Student: Which surface does the binder cover? The target is an OB-fold domain-containing protein from Terriglobia, and the binder is an antibody Fv.

Target: MSDRPPLTAGTIYTETVVHSPPEPLVKEAPYQIAIVELDSGSRVTGRIEGDRVSIGDRVSFSGFRNEVPFFRKSS

Starting design: VH: EVQLVESGAEVKKPGSSVKVSCKASGGTLSALAITWVRQAPGQGLEWVGGFDYLAGTANYAQKFQGRVTITADESTSTAYMELTSLTSEDTAVYYCARDSPLVLHALDPWGQGTLVTVSS VL: DIQLTQSPSSLSASVGDRVTITCQASQDIRKFLNWYQQKPGKAPNLLIYDASKLHTGVPSRFRGSGSGTDFTFTISSLQPEDIATYYCQQAHELPLTFGQGTRLEIK

Modelled complex:
Amino acid sequence: MSDRPPLTAGTIYTETVVHSPPEPLVKEAPYQIAIVELDSGSRVTGRIEGDRVSIGDRVSFSGFRNEVPFFRKSS
Amino acid sequence: EVQLVESGAEVKKPGSSVKVSCKASGGTLSALAITWVRQAPGQGLEWVGGFDYLAGTANYAQKFQGRVTITADESTSTAYMELTSLTSEDTAVYYCARDSPLVLHALDPWGQGTLVTVSS
Amino acid sequence: DIQLTQSPSSLSASVGDRVTITCQASQDIRKFLNWYQQKPGKAPNLLIYDASKLHTGVPSRFRGSGSGTDFTFTISSLQPEDIATYYCQQAHELPLTFGQGTRLEIK
């Protein structure tokens, strides 16, 4: 069993928009990625879906897709 | 579970280049960030650089800037580190490691290491 | 670059002893410090992340603590299989940097 931090909610630590990703992801570009500081204190890199985010925004975990964590801006 | 298997040991002459491979299994390379750490005989650990597949970027330690290129091939789930202009000071075991997708900059797992010996 | 200084550089202890290793960072790295164990001839193995969190499968005798610049790694009751070199590594920023290592031997 993995003792990894739960992916729930967090705050955007850094973000950038990826325009030229590696070939499997080219058709999904542009997309926003972020380092999320989770409420547990750990940091994770994930993709942002829905509204674009800025540093300091609150986000919630919305699931894994192809082993990549996705987050969405909290309302 | 992810496993990393590196290419075999190499003996190189000064001034030449080496390209070490790191094959991932048990996960997709498109969700991986692979980093490279070397260890000279009897010495500590030194970060060389890494590639973040999701971001599409590589970062290198300053002392290797201009001599190292880190790439990935998703179709074979293999990352590569190429180091050029080798000197005897580059003799080391070169490890690849996954930069954890859940804990940024925690390195797990590691490959078994590739010994690169640079001698004339 | 962030420099990490481990103390001591080496030590010998008996089975059952409490072992303490420290790591000092040249600047504030919050809690973003990891600990690794490297047995002779093997790759390093992650023990502790984010200063105090135990990696999956790591025995509970291993503990970490600290924040800012001063960090401590403790083995509460040394076992024969703990012969290794231990490294701290800062995860705060690139370039990633490691302490010089602490070689642990058993008497």

Tutor: A face of strands, including I33, I35, E37 and R43, plus the surrounding loops. All structures and binding outcomes here are computed, and none comes from an assay. Antibody residues carry VH or VL and are numbered sequentially along each chain; the rest are the target's. Each round alters the parent, the best design so far.

Student: The first round is VH D52L/VL F32W. The aspartate has no steady contact, and the phenylalanine rests on R43. Real talk, is this bad news for binding?

Tutor: No, predicted binding rises, and this becomes the parent. VH L52 only grazes I33, while VL W32 spreads over Y13, E37 and R43. The wider ring may help, as may removing a charge near greasy I33.

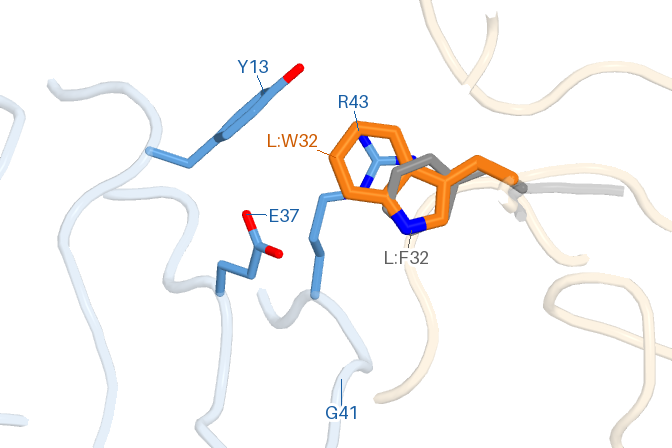
VL F32W beside Y13, E37, G41 and R43, with the old side chain gray, the new one orange and target residues blue. In every panel, a dashed line is a polar contact in that particular model; only those that persist from model to model count as bonds in the text.

Student: In VH S30R/VH L54F/VL D50W, the serine brushes N66 and V68, the leucine contacts Y31, R47 and V68, and the aspartate hydrogen-bonds to S42. What happens to affinity?

Tutor: Predicted affinity falls sharply. No reliable pose emerges, so contacts cannot explain it. Three larger side chains may be too much to fit.

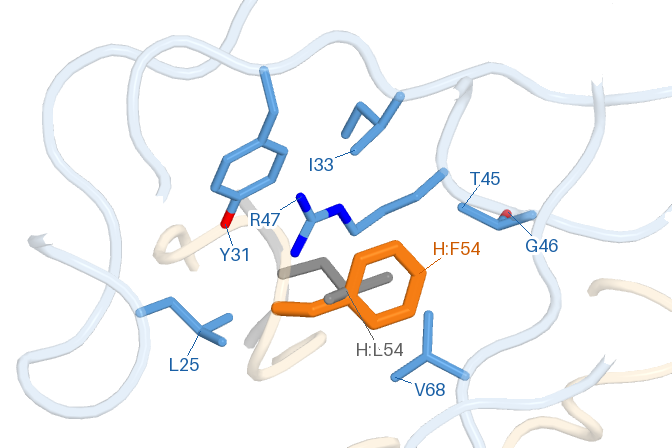
VH L54F with target L25, Y31, I33, T45, G46, R47 and V68.

Student: Explain whether VH Y53W/VL H92Y gains or loses affinity. The tyrosine lies on P22 and L25; the histidine skims Y13 and R43.

Tutor: Neither; predicted affinity holds, and the parent stays. VH W53 adds P24, and VL Y92 still only skims. Aromatic rings suit prolines, but tyrosine may already be enough.

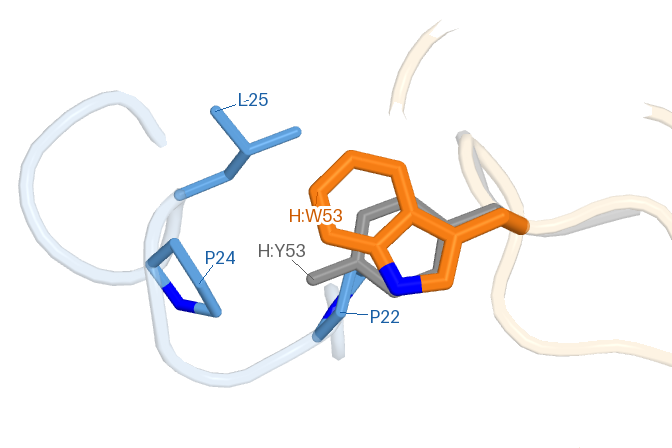
VH Y53W with target P22, P24 and L25.

Student: Next is VH T28S/VH L104I/VL A91K. The threonine bonds to N66's backbone. The leucine packs against I35 and R43, pairing backbones with R43, and the alanine's backbone also bonds to R43. Bad news?

Tutor: Yes, predicted binding suffers badly. VH S28 just brushes E67, and VL K91 keeps its backbone bond. VH I104 loses its partners and merely grazes D3. Isoleucine's branch near the backbone may spoil the pairing, or lysine may sit poorly near positive R43.

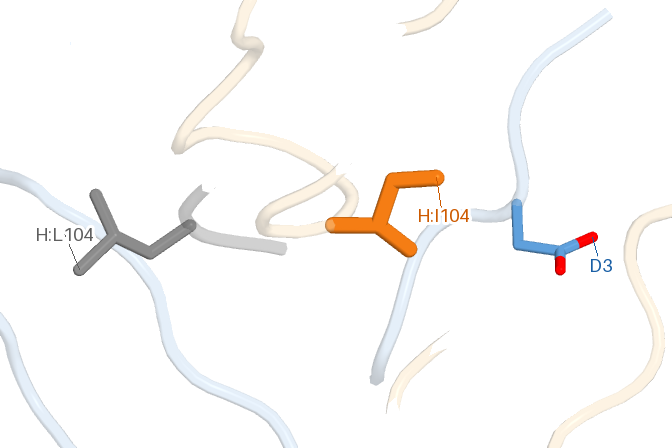
VH L104I near target D3, with the old binder laid onto the new pose.

Student: What does VH A55D/VL R30Y/VL K31L do to affinity? The alanine grazes V18, S20 and I33, the arginine forms a salt bridge with E37, and the lysine leans on G41.

Tutor: It greatly reduces predicted affinity, leaving no trustworthy pose. Tyrosine cannot replace the salt bridge, and aspartate would put charge beside hydrophobic residues; either could contribute.

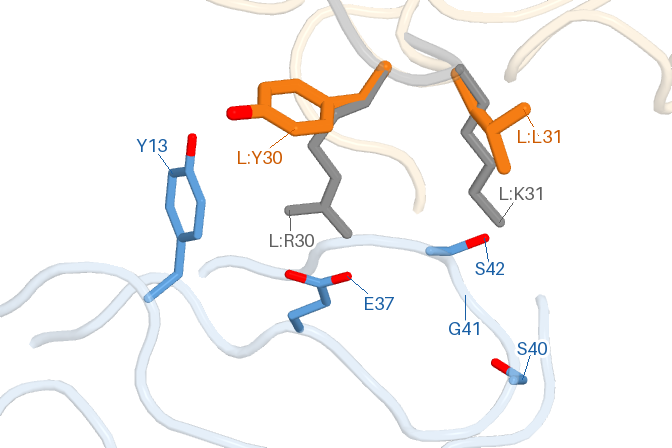
VL R30Y/VL K31L laid onto the parent's pose, with target Y13, E37, S40, G41 and S42.

Student: Does VH L54F/VL D50P gain or lose? Again, the leucine meets Y31, R47 and V68, and the aspartate bonds to S42.

Tutor: It loses heavily in the prediction. VH F54 adds I33, T45 and G46, but VL P50 holds nothing steadily, and VH L104 loses its backbone pairing with R43. The ring may shift the binder, or proline may distort its loop. Extra contacts need not mean a better fit.

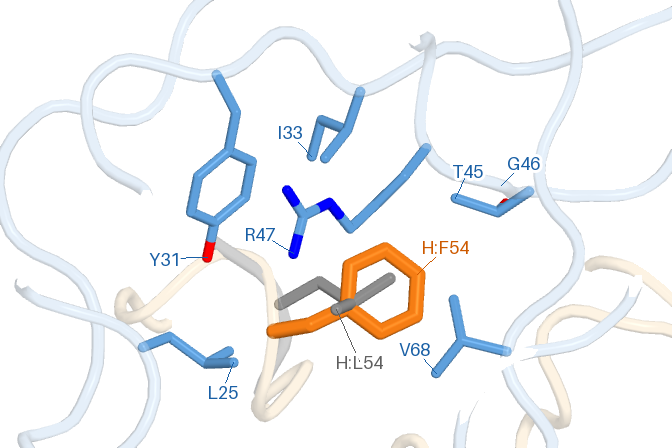
VH L54F amid target L25, Y31, I33, T45, G46, R47 and V68.

Student: Take VH A55I/VL W32F. The alanine grazes V18, S20 and I33; the tryptophan covers Y13, E37 and R43. Does binding suffer?

Tutor: No, the prediction is neutral, so the parent stays. VH I55 packs against I33, while VL F32 keeps only R43. A gain may offset a loss, or tryptophan may matter less than its contacts suggest.

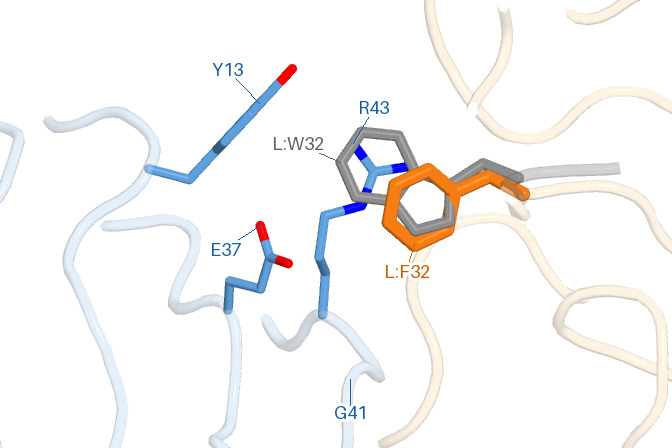
VL W32F with target Y13, E37, G41 and R43.

Student: VH L54V/VL R30N changes the leucine on R47 and V68 and the arginine paired with E37. What does that do to affinity?

Tutor: It reduces predicted affinity. VH V54 keeps V68 and its backbone bond to Y31 but misses R47, and VL N30 has no steady partner. Both are probably too short, and asparagine lacks the charge E37 attracts.

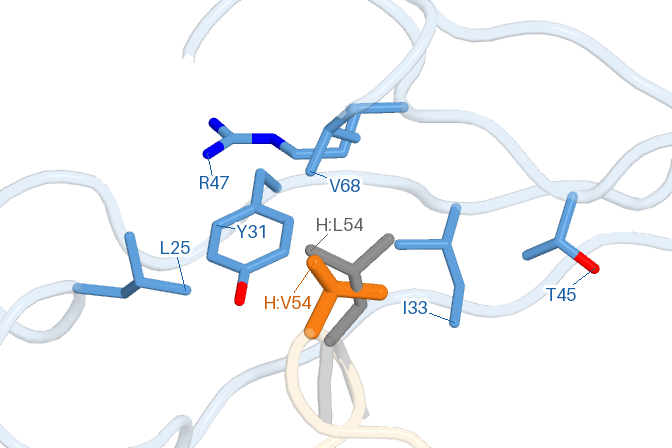
VH L54V with target L25, Y31, I33, T45, R47 and V68.

Student: Explain which way VH L29F/VL D50L goes. The leucine has no steady target contact; the aspartate bonds to S42.

Tutor: It gains predicted affinity and becomes the parent. VL L50 lies against G41 and S42, though VL K53 loses its hydrogen bonds. VH F29 makes no steady contact, but neighboring VH T28 engages N66 and E67 more fully. Phenylalanine may settle that loop, and leucine may spare the cost of burying a charge.

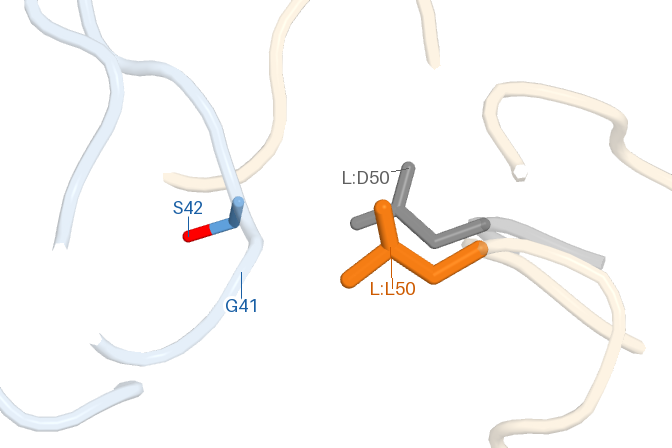
VL D50L with target G41 and S42.

Student: Now VH S30L/VH G56N/VH P101L. The serine bonds to N66's backbone, the glycine brushes P22, and the proline skims V44 and T45. Is this bad for binding?

Tutor: No, predicted binding rises, and all three swaps carry forward. VH L30 nestles against P24, L25 and N66. VH N56 bonds to S20's backbone and rests on P21. VH L101 packs against T45 and pairs backbones with it, plausibly helped by the backbone NH that proline lacks. No swap can be credited alone.

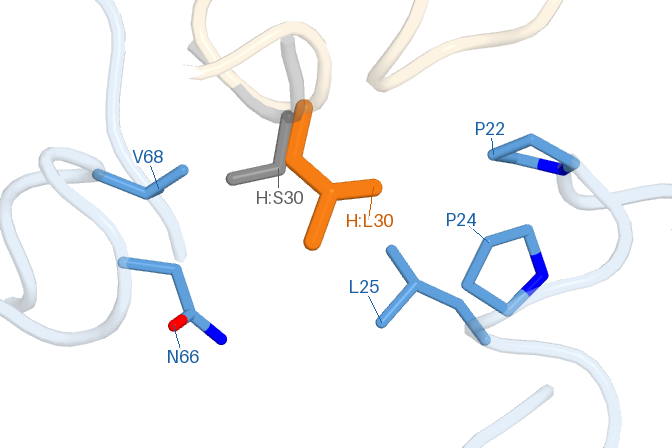
VH S30L with target P22, P24, L25, N66 and V68.

Student: How does VH T28H/VL T56Y affect affinity? VH T28 lies on N66 and E67, bonding to E67 through backbone and side chain. VL T56 brushes M1 and S2.

Tutor: It leaves predicted affinity about the same, and the parent stays. VH H28 keeps the packing and backbone bond, suggesting the side-chain bond is dispensable. VL Y56 reaches M1, at a chain end that may be too mobile to help.

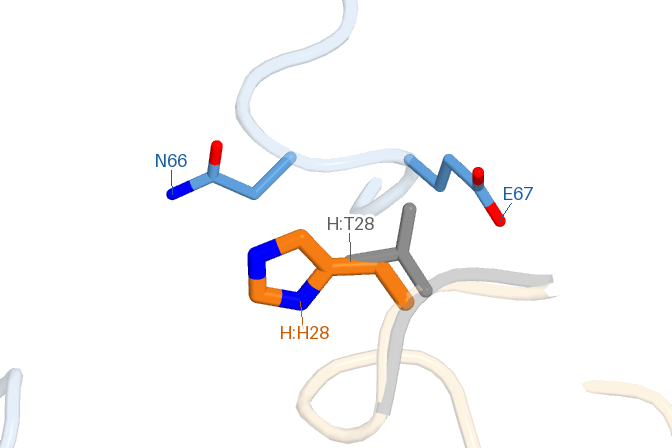
VH T28H with target N66 and E67.

Student: Gain or loss for VH A31F/VL W32R? The alanine touches E67; the tryptophan covers Y13, E37 and R43 and bonds to G41's backbone.

Tutor: A large predicted loss. VL R32 forms a salt bridge with E37 but sits close to the like charge of R43. VH F31 finds no steady contact, and VH T28 loses packing on N66 and E67. Repulsion and a displaced loop are both plausible.

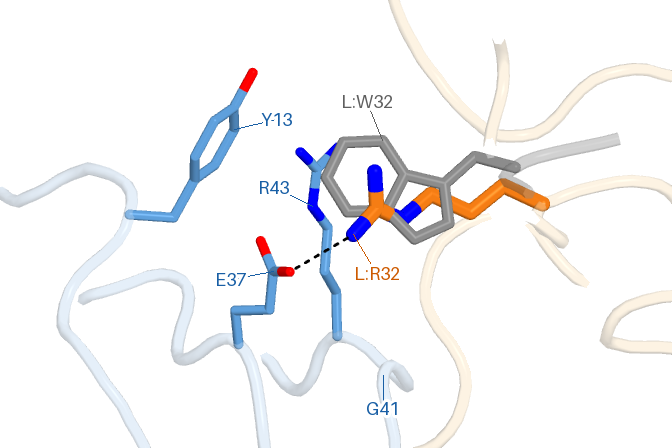
VL W32R with target Y13, E37, G41 and R43.

Student: In VH T28L/VH N56H/VL H55W, the threonine holds N66 and E67, the asparagine holds S20 and P21, and the histidine has no steady contact. Real talk, is it bad news?

Tutor: Yes, predicted binding suffers. VH H56 adds contacts with P21 and P22, and VL W55 grazes D3. VH L28 still packs but loses both bonds to E67. Since histidine there kept the backbone bond without a penalty, losing that bond may matter.

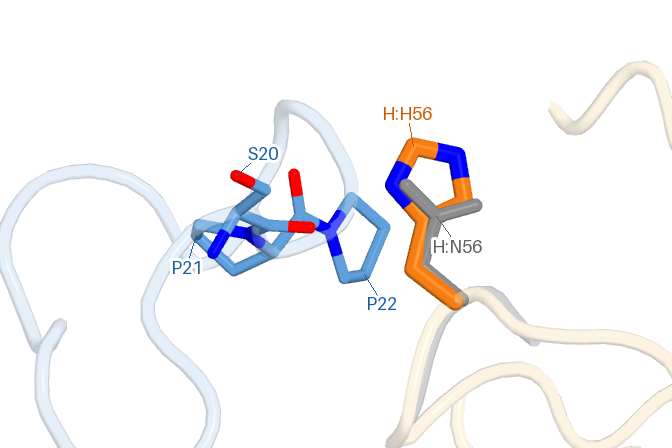
VH N56H with target S20, P21 and P22.

Student: What does VH Y53H/VH L101S/VH L102G do to affinity? The tyrosine rests on P22, VH L101 on T45, and VH L102 on R4, F64 and P69.

Tutor: It lowers predicted affinity. All three replacements make only glancing contact, probably because they are too small. VH S101 loses the T45 backbone pairing despite having an NH, so that bond may need leucine's packing too.

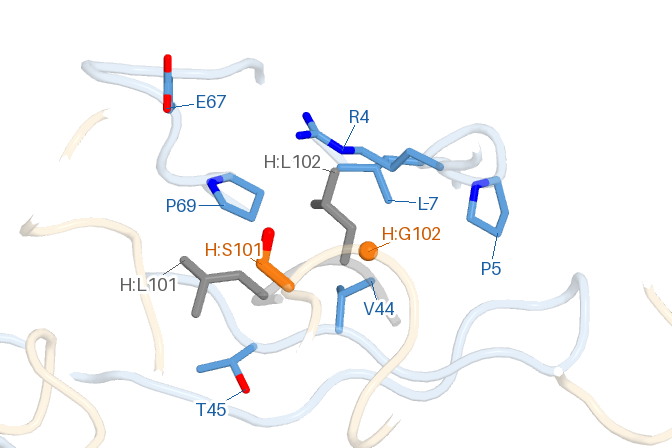
VH L102G/VH L101S with target R4, P5, L7, V44, T45, E67 and P69.

Student: Explain whether VH Y53D/VL L50Y gains or loses. The tyrosine sits on P22, the leucine on G41 and S42.

Tutor: It loses a great deal of predicted affinity, with no dependable pose. Aspartate is a poor partner for proline, and the G41 turn may lack room for a ring. Both rounds with an aromatic at VL 50 fare badly, though always with other swaps.

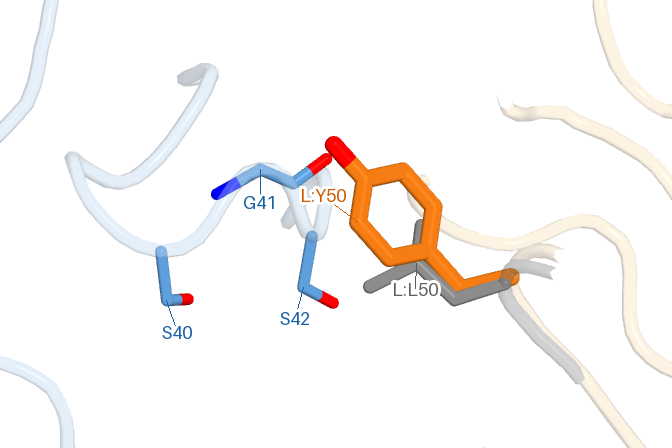
VL L50Y laid onto the parent's pose, with target S40, G41 and S42.

Student: And VH T28S/VH L52I? The threonine holds N66 and E67; the leucine skims I33 and T45. Bad news?

Tutor: No, predicted binding is about unchanged, and the parent stays. VH S28 keeps the backbone bond to E67 and bonds to N66's backbone, while VH I52 has no steady contact. Serine seems tolerated, so the earlier loss involving VH T28S more likely comes from VH L104I or VL A91K.

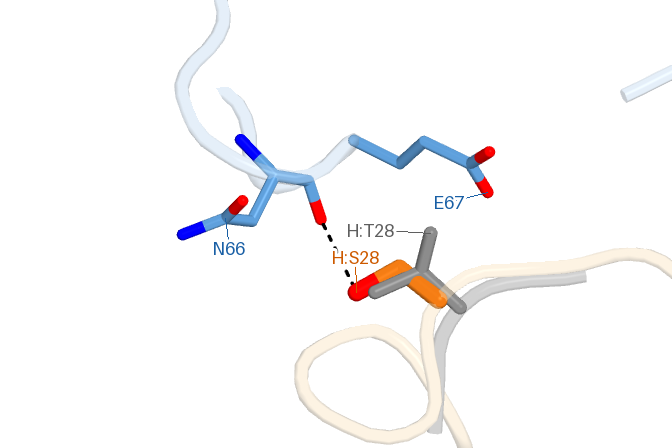
VH T28S with target N66 and E67.

Student: Which design is best overall?

Tutor: The parent from round ten, carrying VH L29F/S30L/D52L/G56N/P101L and VL F32W/D50L. It is predicted to bind far better than the start, with a confidently modelled interface.

Final design: VH: EVQLVESGAEVKKPGSSVKVSCKASGGTFLALAITWVRQAPGQGLEWVGGFLYLANTANYAQKFQGRVTITADESTSTAYMELTSLTSEDTAVYYCARDSLLVLHALDPWGQGTLVTVSS VL: DIQLTQSPSSLSASVGDRVTITCQASQDIRKWLNWYQQKPGKAPNLLIYLASKLHTGVPSRFRGSGSGTDFTFTISSLQPEDIATYYCQQAHELPLTFGQGTRLEIK

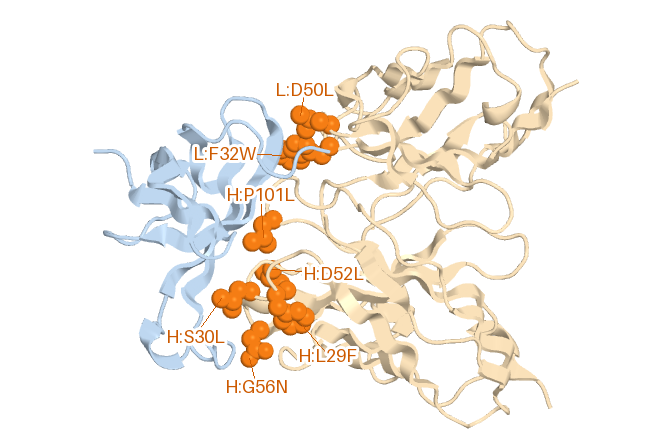
The final complex, with the target pale blue, the binder pale orange and side chains that differ from the start as orange spheres.

Student: So what does this target want?

Tutor: The predictions favor leucines at VH 101 and VH 104, pairing backbones with T45 and R43, and hydrophobic cover from VH L102 over F64 and P69. They favor leucine at VH 30 and VH 54, an aromatic at VH 53 against the proline-rich loop, and asparagine at VH 56 reaching S20's backbone. VH 28 accepts threonine, serine or histidine, all keeping the backbone bond to E67. On VL, they favor arginine at 30 for E37, an aromatic at 32 over R43, and leucine at 50 against G41 and S42.

They disfavor added positive charge beside R43, aspartate at VH 53 or VH 55, rings at VH 31, VH 54 or VL 50, isoleucine at VH 104, and shrinking the leucines that pack. Every round combines swaps, so each preference remains an inference.